# A minibinder against a Pithovirus F-box protein

A phenylalanine on a short helix stands out at this site on an F-box domain-containing protein from Pithoviruses. Around it lie further hydrophobic side chains, a glutamine and an arginine.

Target sequence: MFGTLVLETICLCSSPMQLFFLHRTSSCFQRIISSEGFWKRKFVQDNLMQIPLIRQDYVWAWIAEYNKRKRAKMALTKFKSNSGKHGLEEKKILSLEEVNSLGILDVVPLYSSYHCELNFYRYKGEYYYVVNVVKKVDRQPGMFYSDTKRYHGYRKDLSRKDFYNLLFLYYYRLC

Starting binder, 76 residues: MRLTRAELAALARGEKSIDDVDVEPGDDPFLVEFLRKLFSLPEEQDDPDDIQAILDEQEAEMRELARRHGVDVDFS

Predicted structure:
């Protein structure tokens, strides 16, 4: 059989289908592909760590997580290629809990009535990336449409990296 | 032969053929054939019955390959 370094290298360069094949065909590969350490390296290598890693209990669950993140990354890539000349056509809504899990906000109220809105603007040839923490006022009997004011918490300007990680999380949630 | 990580990645993506890798005296012929079989697996199939049949056939071919080269691969 091959040395451990060769085995791990083969696994790291393998697709999800190839990994599933290797996992079922050899106990040596099975041990590597079943480990959390291998998957951490695989996700780092393949640039799928935009959100924290969540431990999975078995190989097909790791493969499903990998594929879910890959789909989110493809959606993010499509956004990058298409949005260079346009802002967001519709707001991207994330829960406060989701955004807080990434540690991007400095001070975050822990109320369930707040959510986050991702915004992307072009102004004077520059791109601005923003998250707004907003309390949404629920409709109540007798409220006119013009009375639905949004209670603003605060705005935070984001680095491009932080904005893209939040956008990845948005697409990841939809998968 | 000693494959670099970059060469393995290129083989996995189909950007390089295993036939383009220089095989030298002292290279492990089982490794070369194993990589050829592994990287010829289709990356995607829509029909789950076809996927299972492909995987079963490849496993059988891999077991026979290991037997011919006298390599102990502990298939389970």
């Amino acid at each position: 059989m091959f040395g451990t370094l060769v085995l791990e290298t083969i696994c790291l360069c393998s697709s999800p289908m190839q990994l599933f094949f290797l996992h079922r065909t050899s106990s040596c590969f099975q041990r590597i592909i079943s480990s959390e350490g291998f998957w951490k390296r695989k996700f780092v290598q393949d640039n799928l760590m935009q959100i924290p890693l969540i431990r999975q209990d078995y190989v097909w669950a790791w493969i499903a997580e990998y594929n879910k993140r890959k789909r989110a990354k493809m959606a993010l890539t499509k956004f990058k290629s298409n949005s260079g000349k346009h802002g967001l056509e519709e707001k991207k809504i994330l829960s406060l809990e989701e955004v807080n899990s990434l540690g991007i906000l400095d001070v975050v109220p822990l109320y369930s009535s707040y959510h986050c809105e991702l915004n992307f603007y072009r102004y004077k040839g520059e791109y601005y990336y923003v998250v707004n923490v907003v309390k949404k006022v629920d409709r109540q009997p007798g409220m006119f449409y013009s009375d639905t004011k949004r209670y603003h918490g605060y705005r935070k300007d984001l680095s491009r990296k932080d904005f893209y990680n939040l956008l990845f999380l948005y697409y990841y949630r939809l998968c | 032969m000693r494959l670099t990580r970059a060469e393995l990645a290129a083989l996995a993506r189909g950007e390089k053929s295993i036939d383009d890798v220089d095989v030298e005296p002292g290279d492990d012929p089982f490794l070369v054939e194993f990589l050829r079989k592994l990287f010829s697996l289709p990356e995607e199939q829509d029909d789950p019955d076809d996927i299972q049949a492909i995987l079963d056939e490849q496993e059988a071919e891999m077991r026979e390959l290991a037997r011919r080269h006298g390599v102990d691969v502990d298939f389970s």

All structures and binding effects here are computed rather than measured, and may be mistaken.

That phenylalanine is target F21, initially touched by binder L38, L41, L55, Q58 and M62. The binder's second helix also covers target F2, I10 and L22, while its third forms salt bridges to target R24. Each variant makes swaps in the best design so far and is compared with it.

## The second helix and its neighbours

F34→I + L55→F + E59→A is predicted to impair binding. Originally, binder F34 contacts target F2, L22 and F29, L55 lies against target F20, F21 and R24, and E59 pairs with that arginine. The variant has no reliable pose, so no single swap can be blamed.

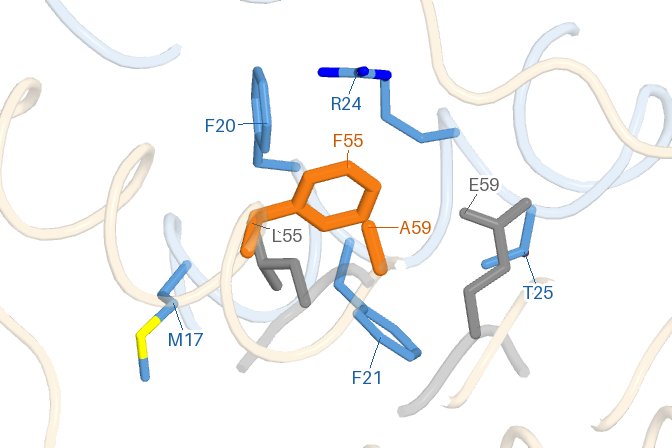
L55→F and E59→A near target F21, R24 and T25, with old side chains gray, new ones orange and target residues blue. Each close-up shows one of several predicted models, with close polar atoms joined by dashes; a bond that most other predictions lack is treated as absent in the text.

With L31→Y + L38→V + E59→D + D74→S, predicted affinity decreases, and the placement is again uncertain. Valine may be too short to replace binder L38 against target Q18, F21 and L22. The other swaps alter residues touching target F2, R24 and S27.

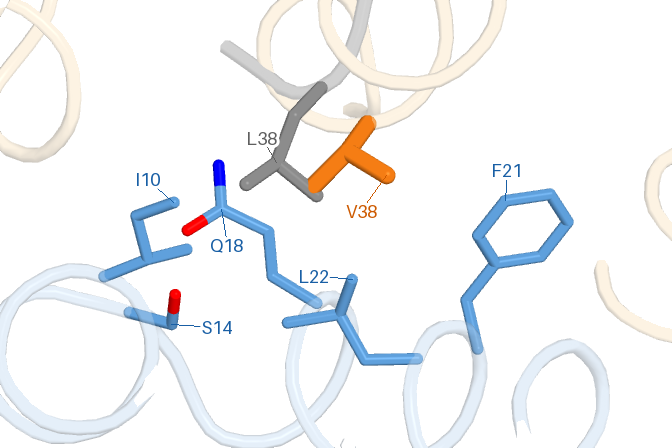
L38→V beside target Q18, F21 and L22.

A12→H + L31→I + F34→Y is predicted to boost binding and is carried forward. Where alanine only grazed target C13, histidine hydrogen-bonds to its backbone and touches target S15. Binder I31 adds target M1 to its F2 contact, and Y34 trades target F2 for F21 and T25, hydrogen-bonding to the threonine. Any of these could contribute.

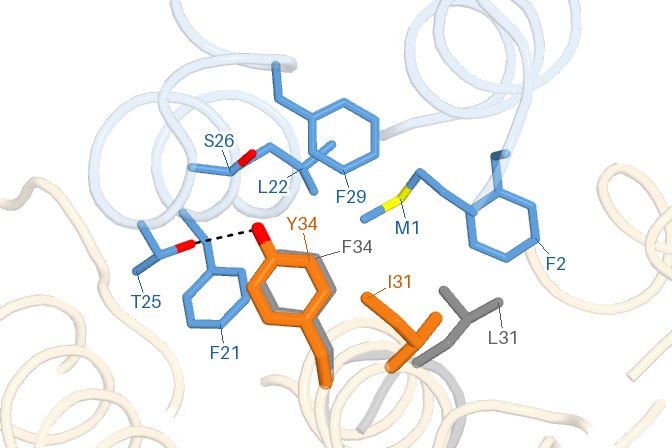
F34→Y and L31→I near target M1, F2, F21 and T25, with the old binder overlaid on the new pose.

## The rim around target R24 and T25

Predicted affinity decreases sharply for E44→D + D56→P + F75→L, which yields no dependable pose. Proline removes binder D56's salt bridge to target R24 and probably disrupts the third helix, since it lacks a backbone NH. Binder F75 had rested on target T25, while E44 scarcely reached target M17.

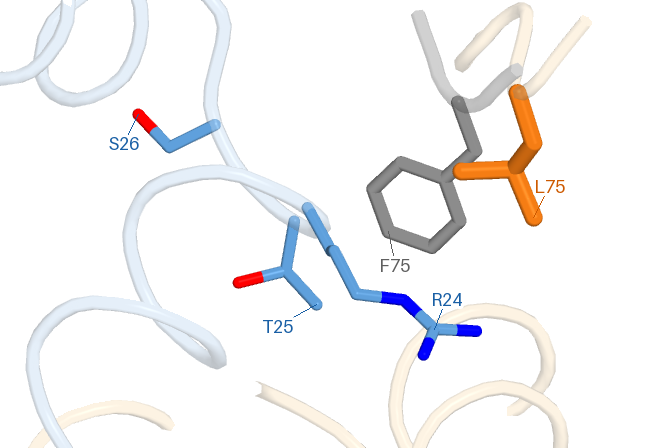
F75→L near target R24, T25 and S26, with the variant overlaid on the earlier pose.

I31→L + Y34→F + Q58→F is predicted to improve binding and becomes the best design so far. Two swaps restore starting residues, and the pose shifts. Binder L31 keeps only target F2, while F34 gives up the hydrogen bond to target T25 and sits among M1, F2, I10, L22 and F29. Glutamine at 58 touched only target F21, but phenylalanine also covers L22 and T25, plausibly a better match for this largely nonpolar patch.

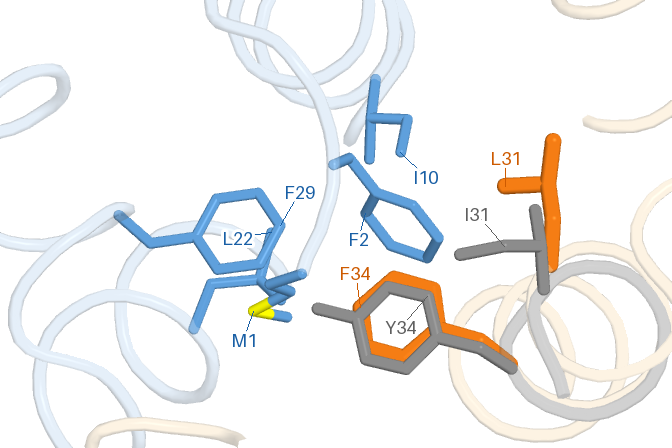
Y34→F and I31→L near target F2, I10, L22 and F29, with the old binder overlaid on the new pose.

## The loop after the second helix

L31→V + F39→W + L41→M is predicted to diminish binding greatly. Binder V31 still meets target F2. W39 reaches target I10 and hydrogen-bonds to S14, where phenylalanine made little contact, while M41 touches target M17, Q18 and F21 but loses the backbone hydrogen bond to Q18. The pose moves, and binder H12, F30 and F34 lose contacts, which may outweigh the local gains.

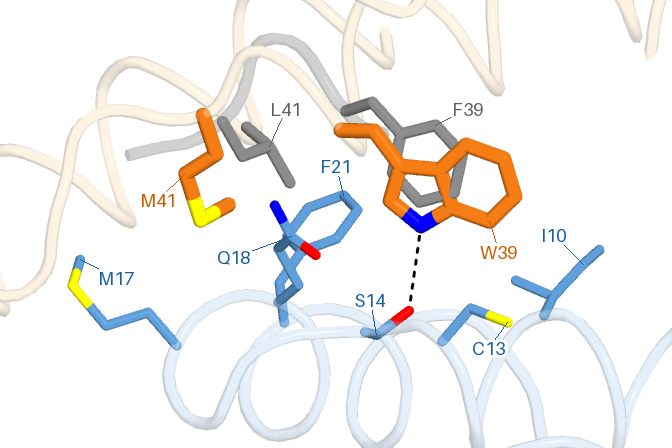
F39→W and L41→M near target I10, S14, M17, Q18 and F21.

## The binder's tail and third helix

Predicted affinity increases with S76→Q alone, and the swap is kept. Serine hydrogen-bonded to the backbone of target R24 and T25. Glutamine retains the T25 bond and reaches the backbone of target H23 and S26, also bonding to Q30 and resting on S26 and S27. Its longer polar side chain seems suited to this polar edge.

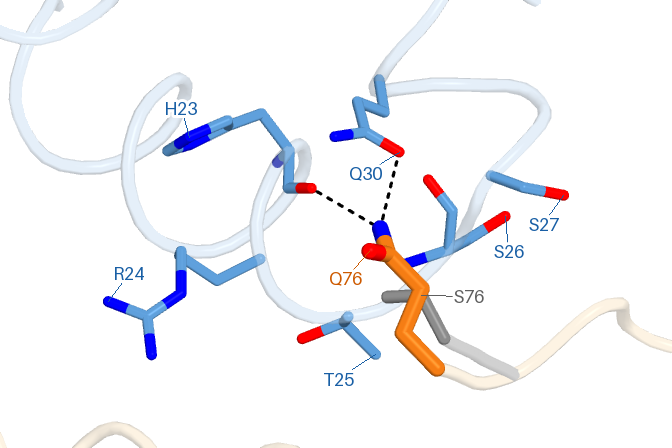
S76→Q beside target H23, T25, S26 and Q30.

F58→L is predicted to impair binding severely. Leucine still touches target F21 but no longer reaches T25, and nearby contacts rearrange, with binder L41 losing target Q18 and F21. This lone swap suggests that the ring's size or flat shape matters at 58.

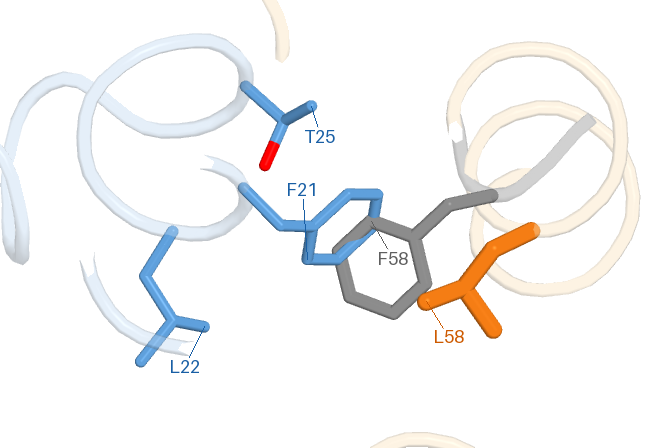
F58→L against target F21, L22 and T25.

## The surface around target Q18

L38→I + I51→M + D72→T brings a large decrease in predicted affinity, with no trustworthy pose. Binder L38 had contacted target Q18 and L22, I51 lay on target M17 and F20, and D72 only brushed target M1. Like valine, isoleucine branches close to the backbone and may fit poorly at 38, though neither is tested alone.

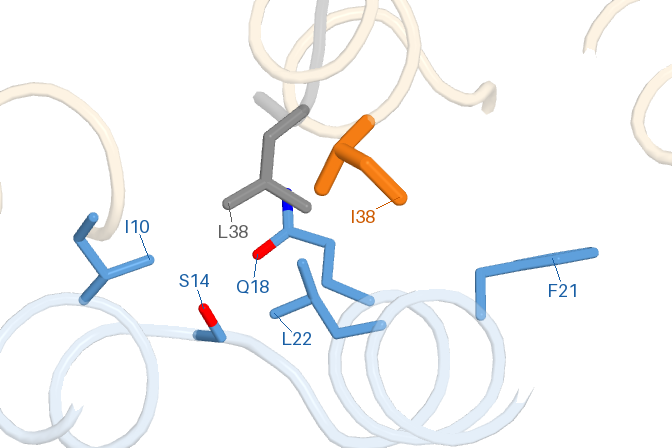
L38→I beside target Q18, F21 and L22.

L41→A + E44→D + I54→V + F58→L is also predicted to diminish binding heavily, leaving the pose unresolved. Binder L41, I54 and F58 all touched target F21, and all shrink, probably leaving its ring poorly covered. The swap at 58 is already unfavorable by itself.

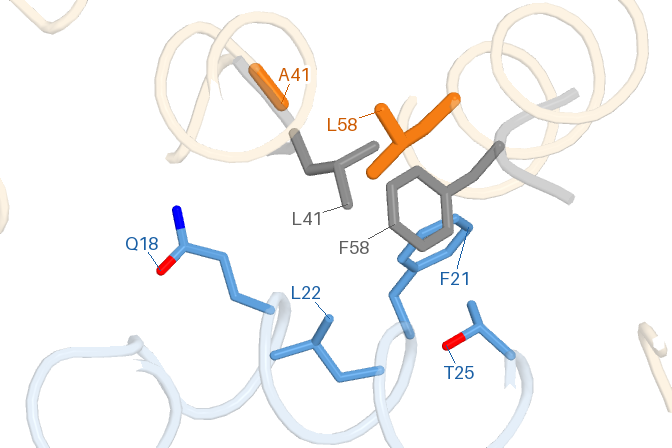
F58→L and L41→A around target Q18, F21 and T25.

For F39→N + I51→W + D72→Y + Q76→H, predicted affinity decreases. Binder N39 exchanges contact with target C13 for a hydrogen bond to Q18, W51 trades target F20 for W60, and Y72 forms a backbone bond with target M1. H76 spreads along the polar edge but loses glutamine's bonds to target S26 and Q30. Gains and losses are too mixed to identify a cause.

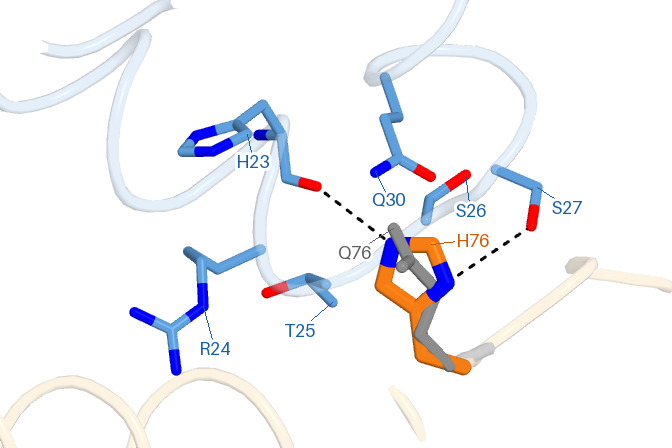
Q76→H beside target H23, S26, S27 and Q30.

## The flanks at target F2 and R24

F30→Y leaves predicted binding essentially unchanged and is not kept. Either ring rests on target F2, and the added hydroxyl finds no evident partner.

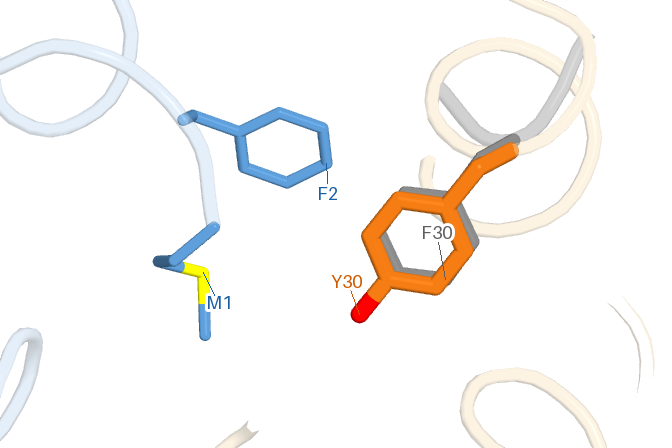
F30→Y near target M1 and F2.

I18→L + D50→R + L55→I + E59→A is predicted to boost binding, and all four swaps are adopted. Binder I55 adds target T25 to leucine's contacts with F21 and R24. A59 settles against that threonine, which glutamate by now hardly touched, and binder Q52 gains a hydrogen bond to target R24. Closer packing may help, although binder F58 loses target F21. Positions 18 and 50 make no lasting target contact before or after, so the contacts cannot explain their role.

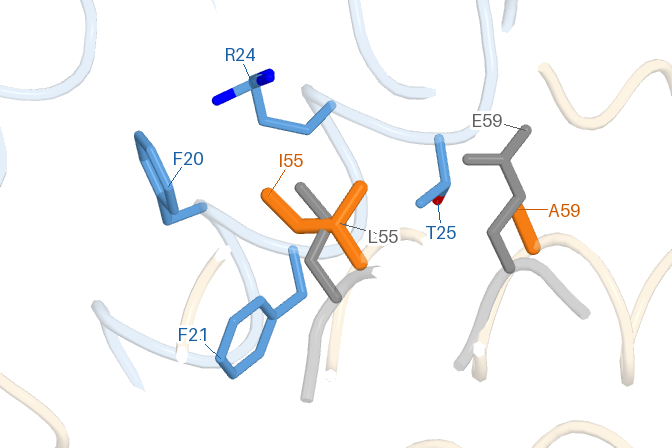
L55→I and E59→A near target F21, R24 and T25.

Repeated in this background, F30→Y again has no appreciable effect on predicted affinity, and phenylalanine stays. The contact with target F2 persists, suggesting that either aromatic ring serves.

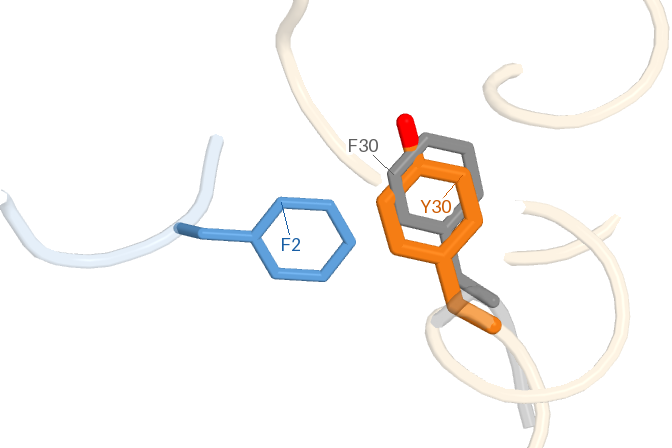
F30→Y against target F2.

## The binder's loops

P42→V is predicted to impair binding. Proline lightly touched target M17, Q18 and F21, whereas valine only skims Q18. Binder L38 loses its backbone hydrogen bond to target Q18, and E43 leaves target S15. Proline's rigidity may therefore help position the loop.

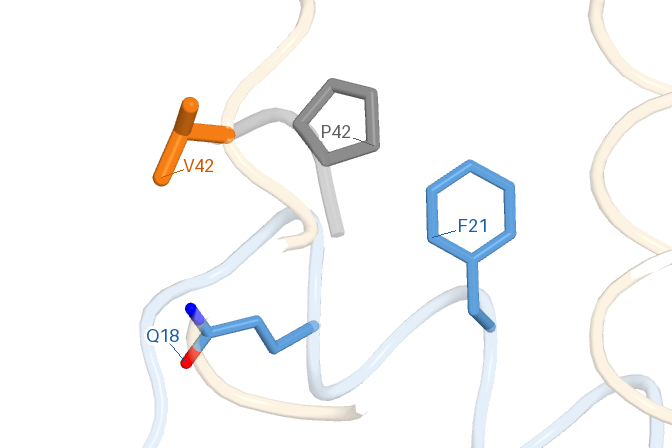
P42→V near target Q18 and F21.

With D28→N + F39→L + F75→L + Q76→F, predicted affinity decreases steeply. Binder N28 moves closer to target F2, and L39 remains marginal. L75 shifts from target T25 and S26 toward F2 and C28, with a backbone bond to S26, while F76 touches target S26 but loses the backbone bond to T25. The rearranged tail may be responsible, as may lost contacts between binder F34 and target F2 and between binder L41 and target Q18.

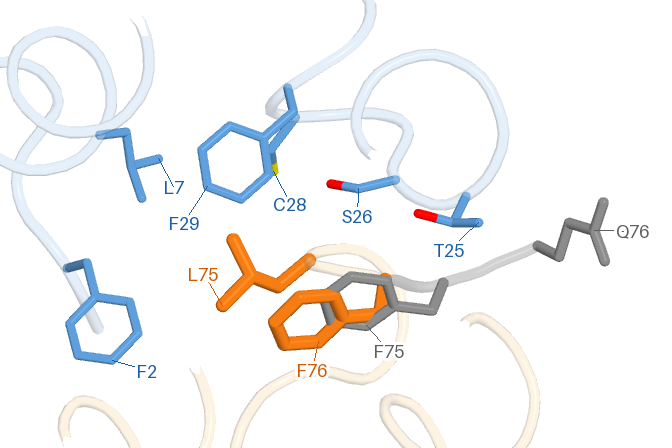
F75→L and Q76→F near target F2, T25, S26 and C28, with the old binder overlaid on the new pose.

## The complete interface

The best design overall carries A12→H + I18→L + D50→R + L55→I + Q58→F + E59→A + S76→Q. It is predicted to bind far better than the start, with a confidently modelled interface.

Final sequence: MRLTRAELAALHRGEKSLDDVDVEPGDDPFLVEFLRKLFSLPEEQDDPDRIQAIIDEFAAEMRELARRHGVDVDFQ

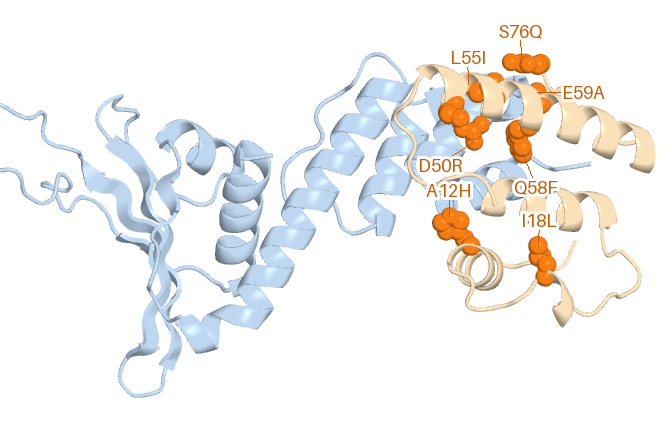
The final complex, with the target pale blue, the binder pale orange and side chains that differ from the start as orange spheres.

The predictions favor a hydrophobic centre. Binder L41, I54 and I55 cover target F21, while F34, L38 and F58 surround target L22. Phenylalanine is clearly preferred to leucine at 58, and small A59 fits beside target T25. Against target F2, binder position 30 accepts phenylalanine or tyrosine.

At the edges, they favor polar residues: binder H12 by target C13 and Q18, Q52 by target R24, and Q76 by target T25. Glutamine outperforms serine at 76, although only its backbone bond persists in the final model. Single swaps argue against shrinking binder F58 or replacing P42 with valine. Combined swaps suggest, less firmly, avoiding valine or isoleucine at 38, tryptophan at 39, leucine at 75 and proline within the third helix.